Building a nanobody against the archaeal RNA polymerase subunit Rpo5

Some protein surfaces offer a binder one clear handle. This one offers several that pull in different directions: acidic side chains on a helix and its loop, and a strand surface where tyrosines sit among arginines. A binder must bury nonpolar area here without stranding charges, and it must place each charge beside the right partner.

The target is DNA-directed RNA polymerase subunit Rpo5 from Archaea, part of the machinery that transcribes genes. The binder is a nanobody, a single antibody domain that makes contact mostly through three loops, CDR1, CDR2 and CDR3. Every structure and every outcome below comes from a structure prediction model; no assay has measured any of them.

Target sequence: MDVRDHRAVPEHRKMDEEEVEDLLEKFDAGKDDLPKIERTDAALKQMDAEEGDVIEIVRDSPTAGKTNYYRVVVDK
Starting nanobody: QVQLQESGGGLVQPGGSLRLSCAASGSTSGIDYMGWYRQAPGKQRELVAAILGPRVTMYADSVKGRFTISRDNAKNTVYLQMNSLKPEDTAVYYCTADDRKTYTEYWGQGTQVTVSS

Here is the predicted structure of the unmutated complex.
């Protein structure tokens, strides 16, 4: 087992266009209102993230159950 | 290291109001998600409200229109204004924060809210 426990790093997933539209409608928000994540962030290394992509971050916490939150990819 | 300290819980009659506060201290520069969960006896901890970044807010359907989350960025403090309280709002309320730099989830000790006639 790798000493870097993968369960300690939350799951990052790139959202598709329809999912992003639904999310922004739910929040009555634009992408600029979301928290940011840099395109070069280590959590995004295994995906082909581009500026403007929205990332869903999912924690499966024994304490809280699933916690979903969202960031938009930016170039520095 | 981040510590979260809740305050403002207590006993209140149905229809009343309470305001919870949660102050974050320590190395807070990476905190971009703060919120409130609650846990009633025998139930799982559930989301009540959260604030993402500067102004995106999320609410559980059961509290929407009655509860308002807000944040004072200068004090690293999040507030939960709870109006029109109902007995089913009775729970321990926990403040939570996530650090985007370390992917660390922080929790407060919890504050009891009891809504009883």
């Amino acid at each position: 087992m790798d000493v870097r426990d993968h369960r300690a790093v939350p799951e990052h997933r790139k959202m598709d266009e329809e999912e992003v539209e639904d999310l922004l409608e739910k929040f009555d928000a634009g992408k600029d209102d979301l928290p940011k994540i840099e395109r070069t962030d280590a959590a995004l290394k295994q995906m082909d993230a581009e500026e403007g992509d929205v990332i869903e971050i999912v924690r499966d916490s024994p304490t809280a159950g699933k916690t979903n939150y969202y960031r938009v990819v930016v170039d520095k | 290291q981040v510590q979260l300290q809740e305050s403002g819980g207590g006993l209140v009659q149905p229809g009343g109001s309470l305001r919870l506060s949660c102050a974050a201290s320590g190395s807070t520069s990476g905190i971009d998600y703060m919120g409130w969960y609650r846990q009633a006896p025998g139930k799982q901890r559930e989301l009540v409200a959260a604030i993402l970044g500067p102004r995106v807010t999320m609410y559980a359907d059961s509290v929407k229109g009655r509860f308002t989350i807000s944040r004072d960025n200068a004090k690293n403090t999040v507030y939960l204004q709870m109006n029109s309280l109902k007995p089913e709002d009775t729970a321990v309320y926990y403040c939570t924060a996530d650090d985007r730099k370390t992917y660390t989830e922080y929790w407060g000790q919890g504050t009891q809210v009891t809504v009883s006639s």

Residues are numbered sequentially along each chain as shown, not by an antibody scheme. On the target, the acidic side includes Asp28, Asp32 and Asp33, with Phe27, Leu34 and Pro35 close by in sequence. The strands contribute Ile57, Arg59, Thr67, Tyr69, Tyr70 and Arg71. The starting nanobody has no reliably predicted position on this surface, so its contacts can't be read residue by residue. It is the first running best, and each mutant is compared with whichever design holds that place at the time.

The first mutant combines Asp32→Tyr in CDR1 with Leu52→Ile in CDR2. With Asp32→Tyr and Leu52→Ile, the binder is predicted to bind the target less tightly. The running best stays. Neither version is placed with confidence, so no contact explains the drop. One edit swaps an acid for a large aromatic and the other only reshapes a nonpolar side chain, and the pair can't be separated.

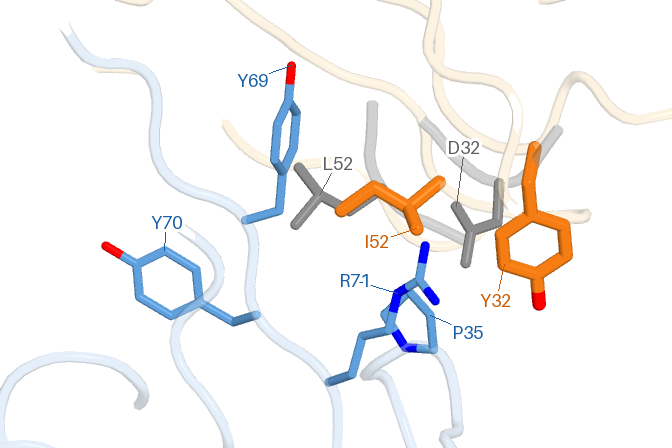
Close-up of the binder edits Asp32→Tyr and Leu52→Ile near target residues Pro35, Tyr69, Tyr70 and Arg71, with the old side chains in gray, the new ones in orange and the target in blue. Only one of the repeated predictions is pictured each time, with dashes for its possible hydrogen bonds; a bond that most other predictions lack is treated as absent in the text.

The next mutant carries a single edit in CDR3, Tyr103→Gln. Under Tyr103→Gln, the predicted affinity of this binder moves downward, and the edit is dropped. The pose is uncertain before and after. One plausible reason is that glutamine gives up an aromatic ring for a polar chain, which leaves less to bury.

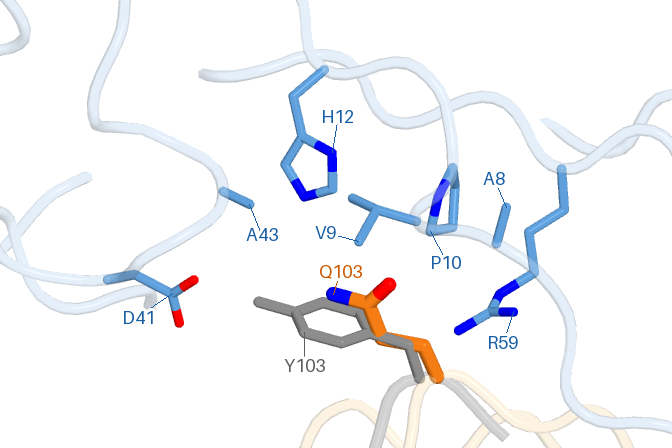
Close-up of the binder edit Tyr103→Gln near target residues Ala8, Val9, Pro10, His12, Asp41, Ala43 and Arg59.

Three edits come next: Val56→Leu in CDR2, with Lys101→Gln and Thr104→Val in CDR3. Predicted binding to the target is what is examined for this triple variant, and the result is near parity with the running best, which is kept. There are no dependable contacts to compare, so the model can't say whether the edits do nothing or offset one another.

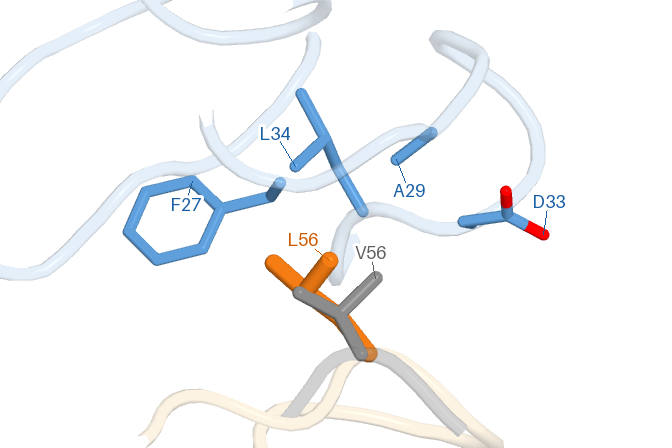
Close-up of the binder edit Val56→Leu near target residues Phe27, Ala29, Asp33 and Leu34.

Arg55→Lys, in CDR2, is tested alone. For the binder in complex with the target, the Arg55→Lys variant is predicted to be a roughly affinity-neutral change, and arginine stays. The pose is still unsettled. Both side chains are long and positively charged, which may be why the swap matters little.

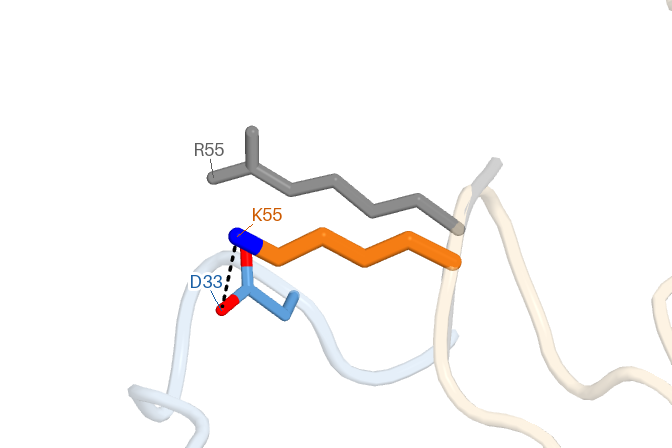
Close-up of the binder edit Arg55→Lys near target residue Asp33.

Another triple follows: Thr57→Val in CDR2, with Arg100→Lys and Tyr103→His in CDR3. With these edits, the binder is predicted to bind the target about as tightly as before, and the running best doesn't change. Again no trustworthy contacts are available. Two of the edits are conservative, since lysine keeps the positive charge at 100 and histidine keeps an aromatic ring at 103.

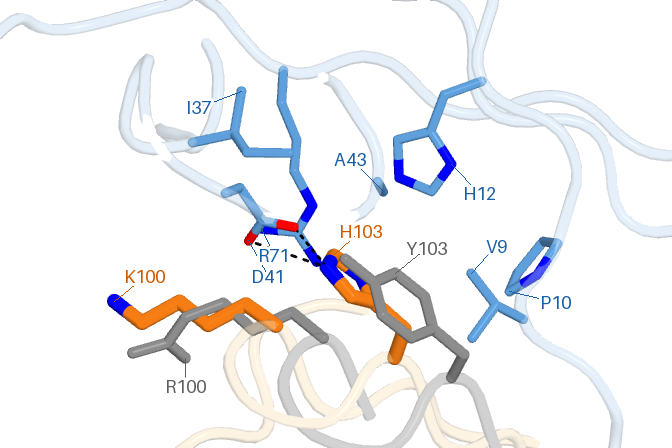
Close-up of the binder edits Tyr103→His and Arg100→Lys near target residues Val9, Pro10, His12, Ile37, Asp41, Ala43 and Arg71.

Now Tyr33→Phe in CDR1 is paired with Arg100→Leu in CDR3. Under Tyr33→Phe and Arg100→Leu, the predicted affinity of this binder moves upward, and both edits are carried forward. Contacts can now be read. Phe33 lies against the target's Thr67 and Tyr69, while Leu100 rests on Pro35, Tyr69 and Arg71 and hydrogen bonds to Arg71 through its own backbone. Leucine probably suits this spot better than arginine because it doesn't set a second positive charge beside Arg71. The two edits arrive together, so neither can claim the gain.

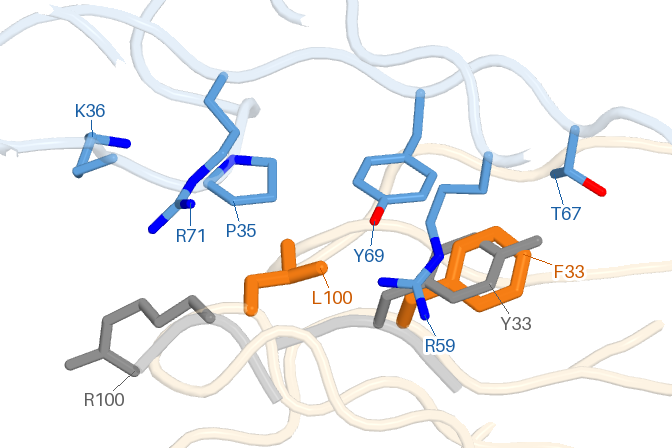
Close-up of the binder edits Arg100→Leu and Tyr33→Phe near target residues Pro35, Lys36, Arg59, Thr67, Tyr69 and Arg71.

The following mutant makes three edits: Asp32→Asn in CDR1, Arg55→Gln in CDR2 and Leu100→Trp in CDR3. Predicted binding is again what is examined, and the result is a large loss relative to the running best, which stays. Before the edits, Asp32 touches Pro35, Arg55 forms a salt bridge with Asp33 and a side-chain hydrogen bond to the backbone of Asp28, and Leu100 holds the contacts just described. Afterward none of the three has a dependable position. Glutamine can't replace arginine's charge beside an aspartate, which may contribute, but the blame is shared among three edits.

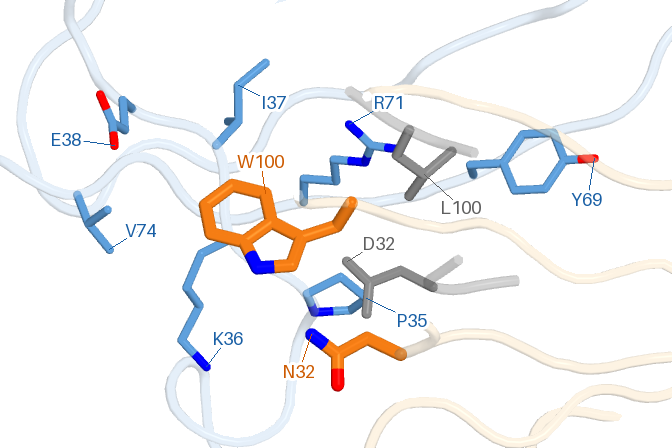
Close-up of the binder edits Leu100→Trp and Asp32→Asn near target residues Pro35, Lys36, Ile37, Glu38, Tyr69, Arg71 and Val74.

Position 103 returns with a single edit, Tyr103→Trp. For the binder in complex with the target, the Tyr103→Trp variant is predicted to be an affinity-enhancing change, and it becomes the running best. Tyr103 had rested on Pro10 and His12. Trp103 keeps Pro10, leaves His12, and reaches Ile57, Arg59 and Tyr69, with a hydrogen bond from its backbone to Arg59. The larger aromatic surface likely helps it cover this mixed patch. Nearby, the binder's Asp98 also gains contact with Tyr69, including a hydrogen bond.

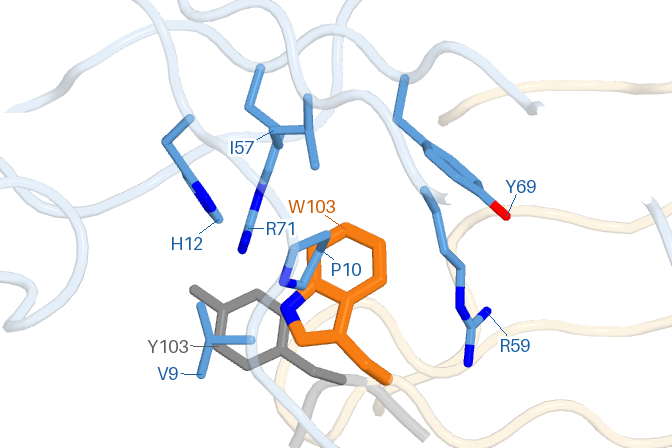
Close-up of the binder edit Tyr103→Trp near target residues Val9, Pro10, His12, Ile57, Arg59, Tyr69 and Arg71.

The next pair is Thr57→Arg in CDR2 and Asp98→Ile in CDR3. With Thr57→Arg and Asp98→Ile, the binder is predicted to bind the target more tightly, and both edits are kept. On paper this looks costly, because Asp98 gives up a salt bridge with Arg59 and a hydrogen bond to Tyr69. Ile98 still rests on Tyr69, and a nonpolar side chain may simply suit that aromatic ring better. Residue 57 makes only slight contact with Phe27 in either form. Elsewhere, the binder's Glu105 gains a hydrogen bond to Thr63 while Arg45 leaves that residue. The edits' separate shares are unknown.

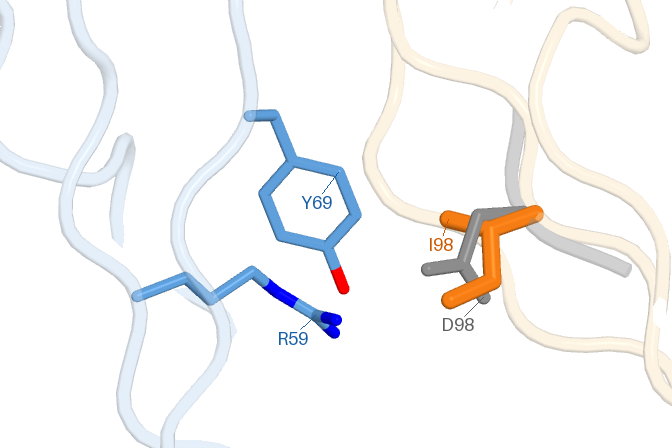
Close-up of the binder edit Asp98→Ile near target residues Arg59 and Tyr69.

Two aromatic positions are then changed together, Phe33→Tyr and Trp103→Tyr. Under these edits, the predicted affinity of this binder moves sharply downward, and the running best stands. Tyr33 keeps the contact with Tyr69. Tyr103 keeps Pro10 and the backbone hydrogen bond to Arg59, but it trades packing on Ile57, Arg59 and Tyr69 for Val9 and His12, with a new hydrogen bond to His12. Glu105 also loses Thr63. The smaller ring at 103 may cover too little of the strand surface, though the edit at 33 could contribute.

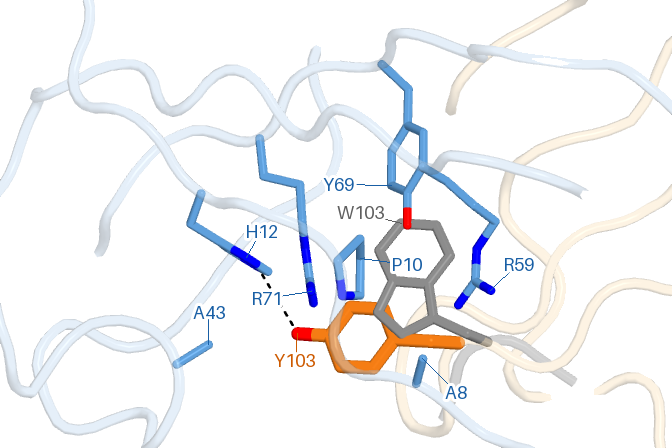
Close-up of the binder edit Trp103→Tyr near target residues Ala8, Pro10, His12, Ala43, Arg59, Tyr69 and Arg71.

Pro54→Asn and Val56→Leu in CDR2 now join Thr104→Val in CDR3. Predicted binding is examined for the triple variant, and the result is a gain over the running best, so all three edits are carried forward. Pro54 had touched Asp33 and Leu34; Asn54 keeps Asp33 and adds a backbone-to-backbone hydrogen bond with it. Leu56 holds Phe27 and Asp33 and also reaches Leu34, as a longer nonpolar side chain plausibly would. Val104 only grazes Arg7. Arg55 now pairs its charge with Asp28. No single edit can be credited.

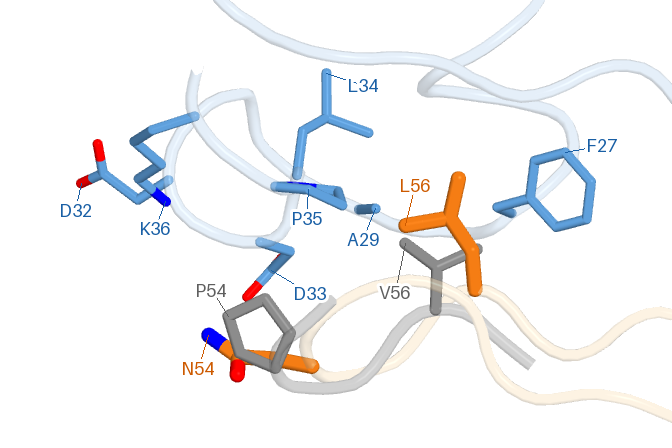
Close-up of the binder edits Val56→Leu and Pro54→Asn near target residues Phe27, Ala29, Asp32, Asp33, Leu34, Pro35 and Lys36.

Arg55→Lys is tried again, this time with Lys101→Gln. For the binder in complex with the target, this variant is predicted to be a nearly affinity-neutral change, and the running best is retained. Lys55 keeps the side-chain hydrogen bond to the backbone of Asp28 and the packing on Ala29 and Asp33, but not the salt bridge with Asp28. Residue 101 makes only passing contact with Arg71 either way. The preserved contacts may explain the small effect.

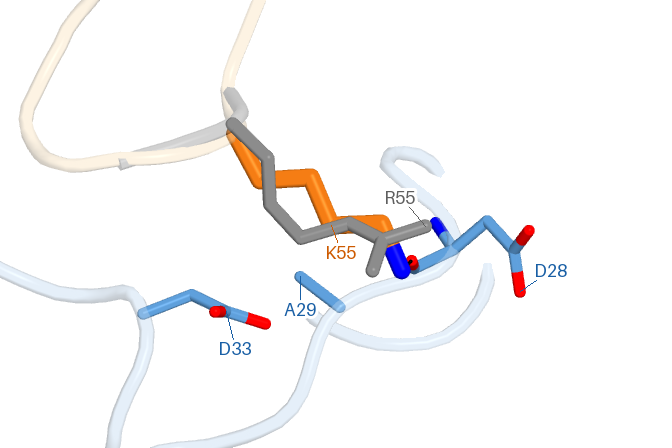
Close-up of the binder edit Arg55→Lys near target residues Asp28, Ala29 and Asp33.

Leu52→Phe and Arg55→Lys are next combined with Ile98→Pro. With these three edits, the binder is predicted to bind the target less tightly, and none is kept. Leu52 had covered Pro35, Tyr69 and Tyr70; Phe52 gains Phe27 but loses Tyr69. Lys55 again lacks the salt bridge, while Pro98 still touches Tyr69. Farther off, Tyr37 loses its hydrogen bond to Ala64, Leu100 loses Pro35 and Glu105 loses Thr63. Phenylalanine's bulk may disturb a close fit, but the edits aren't separated.

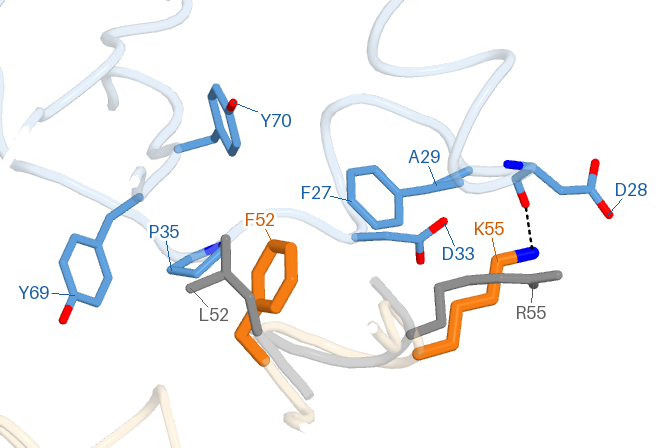
Close-up of the binder edits Leu52→Phe and Arg55→Lys near target residues Phe27, Asp28, Ala29, Asp33, Pro35, Tyr69 and Tyr70.

Leu52→Ile reappears, now with Lys101→Trp. Under Leu52→Ile and Lys101→Trp, the predicted affinity of this binder moves sharply downward, and the running best remains. Leu52's contacts with Pro35, Tyr69 and Tyr70 can no longer be assigned, nor can the slight touch of residue 101 on Arg71. A bulky tryptophan at 101 might upset the loop, but the lost pose leaves the cause open.

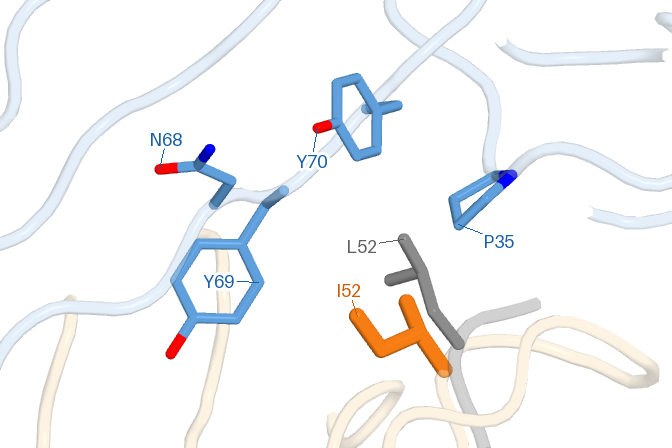
Close-up of the binder edit Leu52→Ile near target residues Pro35, Asn68, Tyr69 and Tyr70.

Three CDR3 edits follow: Thr102→Asp, Trp103→Tyr and Val104→Asp. Predicted binding is examined once more, and the result is a large loss relative to the running best, which is unchanged. The contacts don't explain it well. Tyr103 keeps every listed contact of Trp103 and adds a hydrogen bond to Arg71, and both new aspartates lie near the oppositely charged Arg7, though they barely meet it. The one listed loss is Asn54's packing on Asp33.

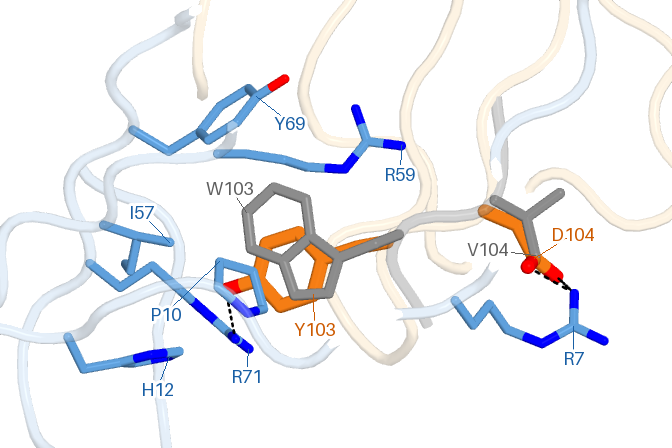
Close-up of the binder edits Trp103→Tyr and Val104→Asp near target residues Arg7, Pro10, His12, Ile57, Arg59, Tyr69 and Arg71.

Finally, Leu56→Phe is paired with Ile98→Val. For the binder in complex with the target, this variant is predicted to be an affinity-reducing change, and it is set aside. Phe56 keeps Leu56's contacts and adds Leu23 and Ala29, so more contact doesn't bring a better prediction here. Meanwhile, Val98 only skims Tyr69, perhaps because it is shorter than isoleucine, and Asn54 loses both its hydrogen bond and its packing on Asp33.

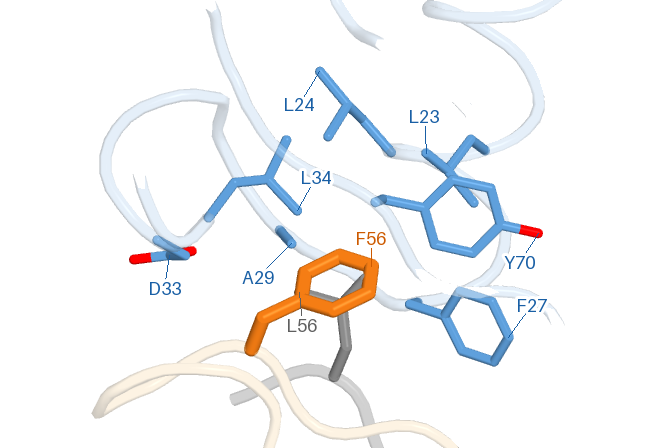
Close-up of the binder edit Leu56→Phe near target residues Leu23, Leu24, Phe27, Ala29, Asp33, Leu34 and Tyr70.

The overall best is therefore the design with Phe33, Asn54, Leu56, Arg57, Ile98, Leu100, Trp103 and Val104. It is predicted to bind far better than the starting nanobody, with moderate confidence in its interface.

Final nanobody: QVQLQESGGGLVQPGGSLRLSCAASGSTSGIDFMGWYRQAPGKQRELVAAILGNRLRMYADSVKGRFTISRDNAKNTVYLQMNSLKPEDTAVYYCTAIDLKTWVEYWGQGTQVTVSS

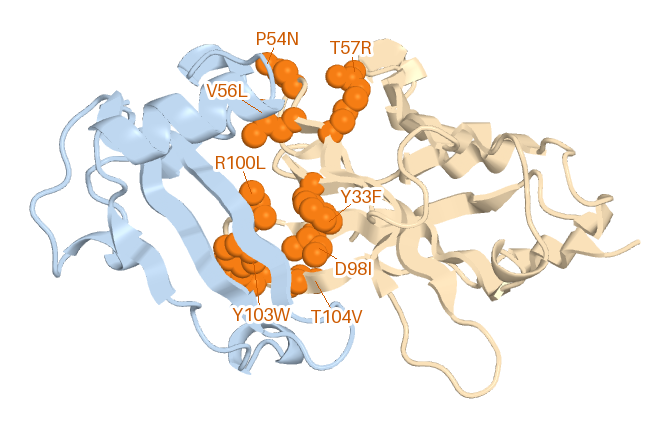
The whole final complex, with the target in pale blue, the binder in pale orange and the side chains that differ from the start shown as orange spheres.

What does this target want from a binder? Around Tyr69, the predictions favor nonpolar and aromatic side chains: Phe33, Leu52, Ile98, Leu100 and Trp103. The case for Trp103 is the clearest, because changing tyrosine to tryptophan helped on its own. The others were changed only in company, so their individual value is less certain.

Along the acidic side, the predictions favor a long, positively charged residue at 55; lysine does about as well as arginine, whereas glutamine appeared only in a triple that did far worse. Asn54 and Leu56 fit well beside Asp33 and Leu34. Near Arg59, Glu105 supplies a matching negative charge and also hydrogen bonds to Ser61 and Thr63.

The predictions advise against trading Trp103 for a smaller or more polar side chain, and suggest caution about reshaping Leu52 or adding bulk at 56, 100 or 101. Above all, they favor fit over a simple tally of contacts: losing a salt bridge at 98 accompanied a gain, and extra contacts at 56 accompanied a loss.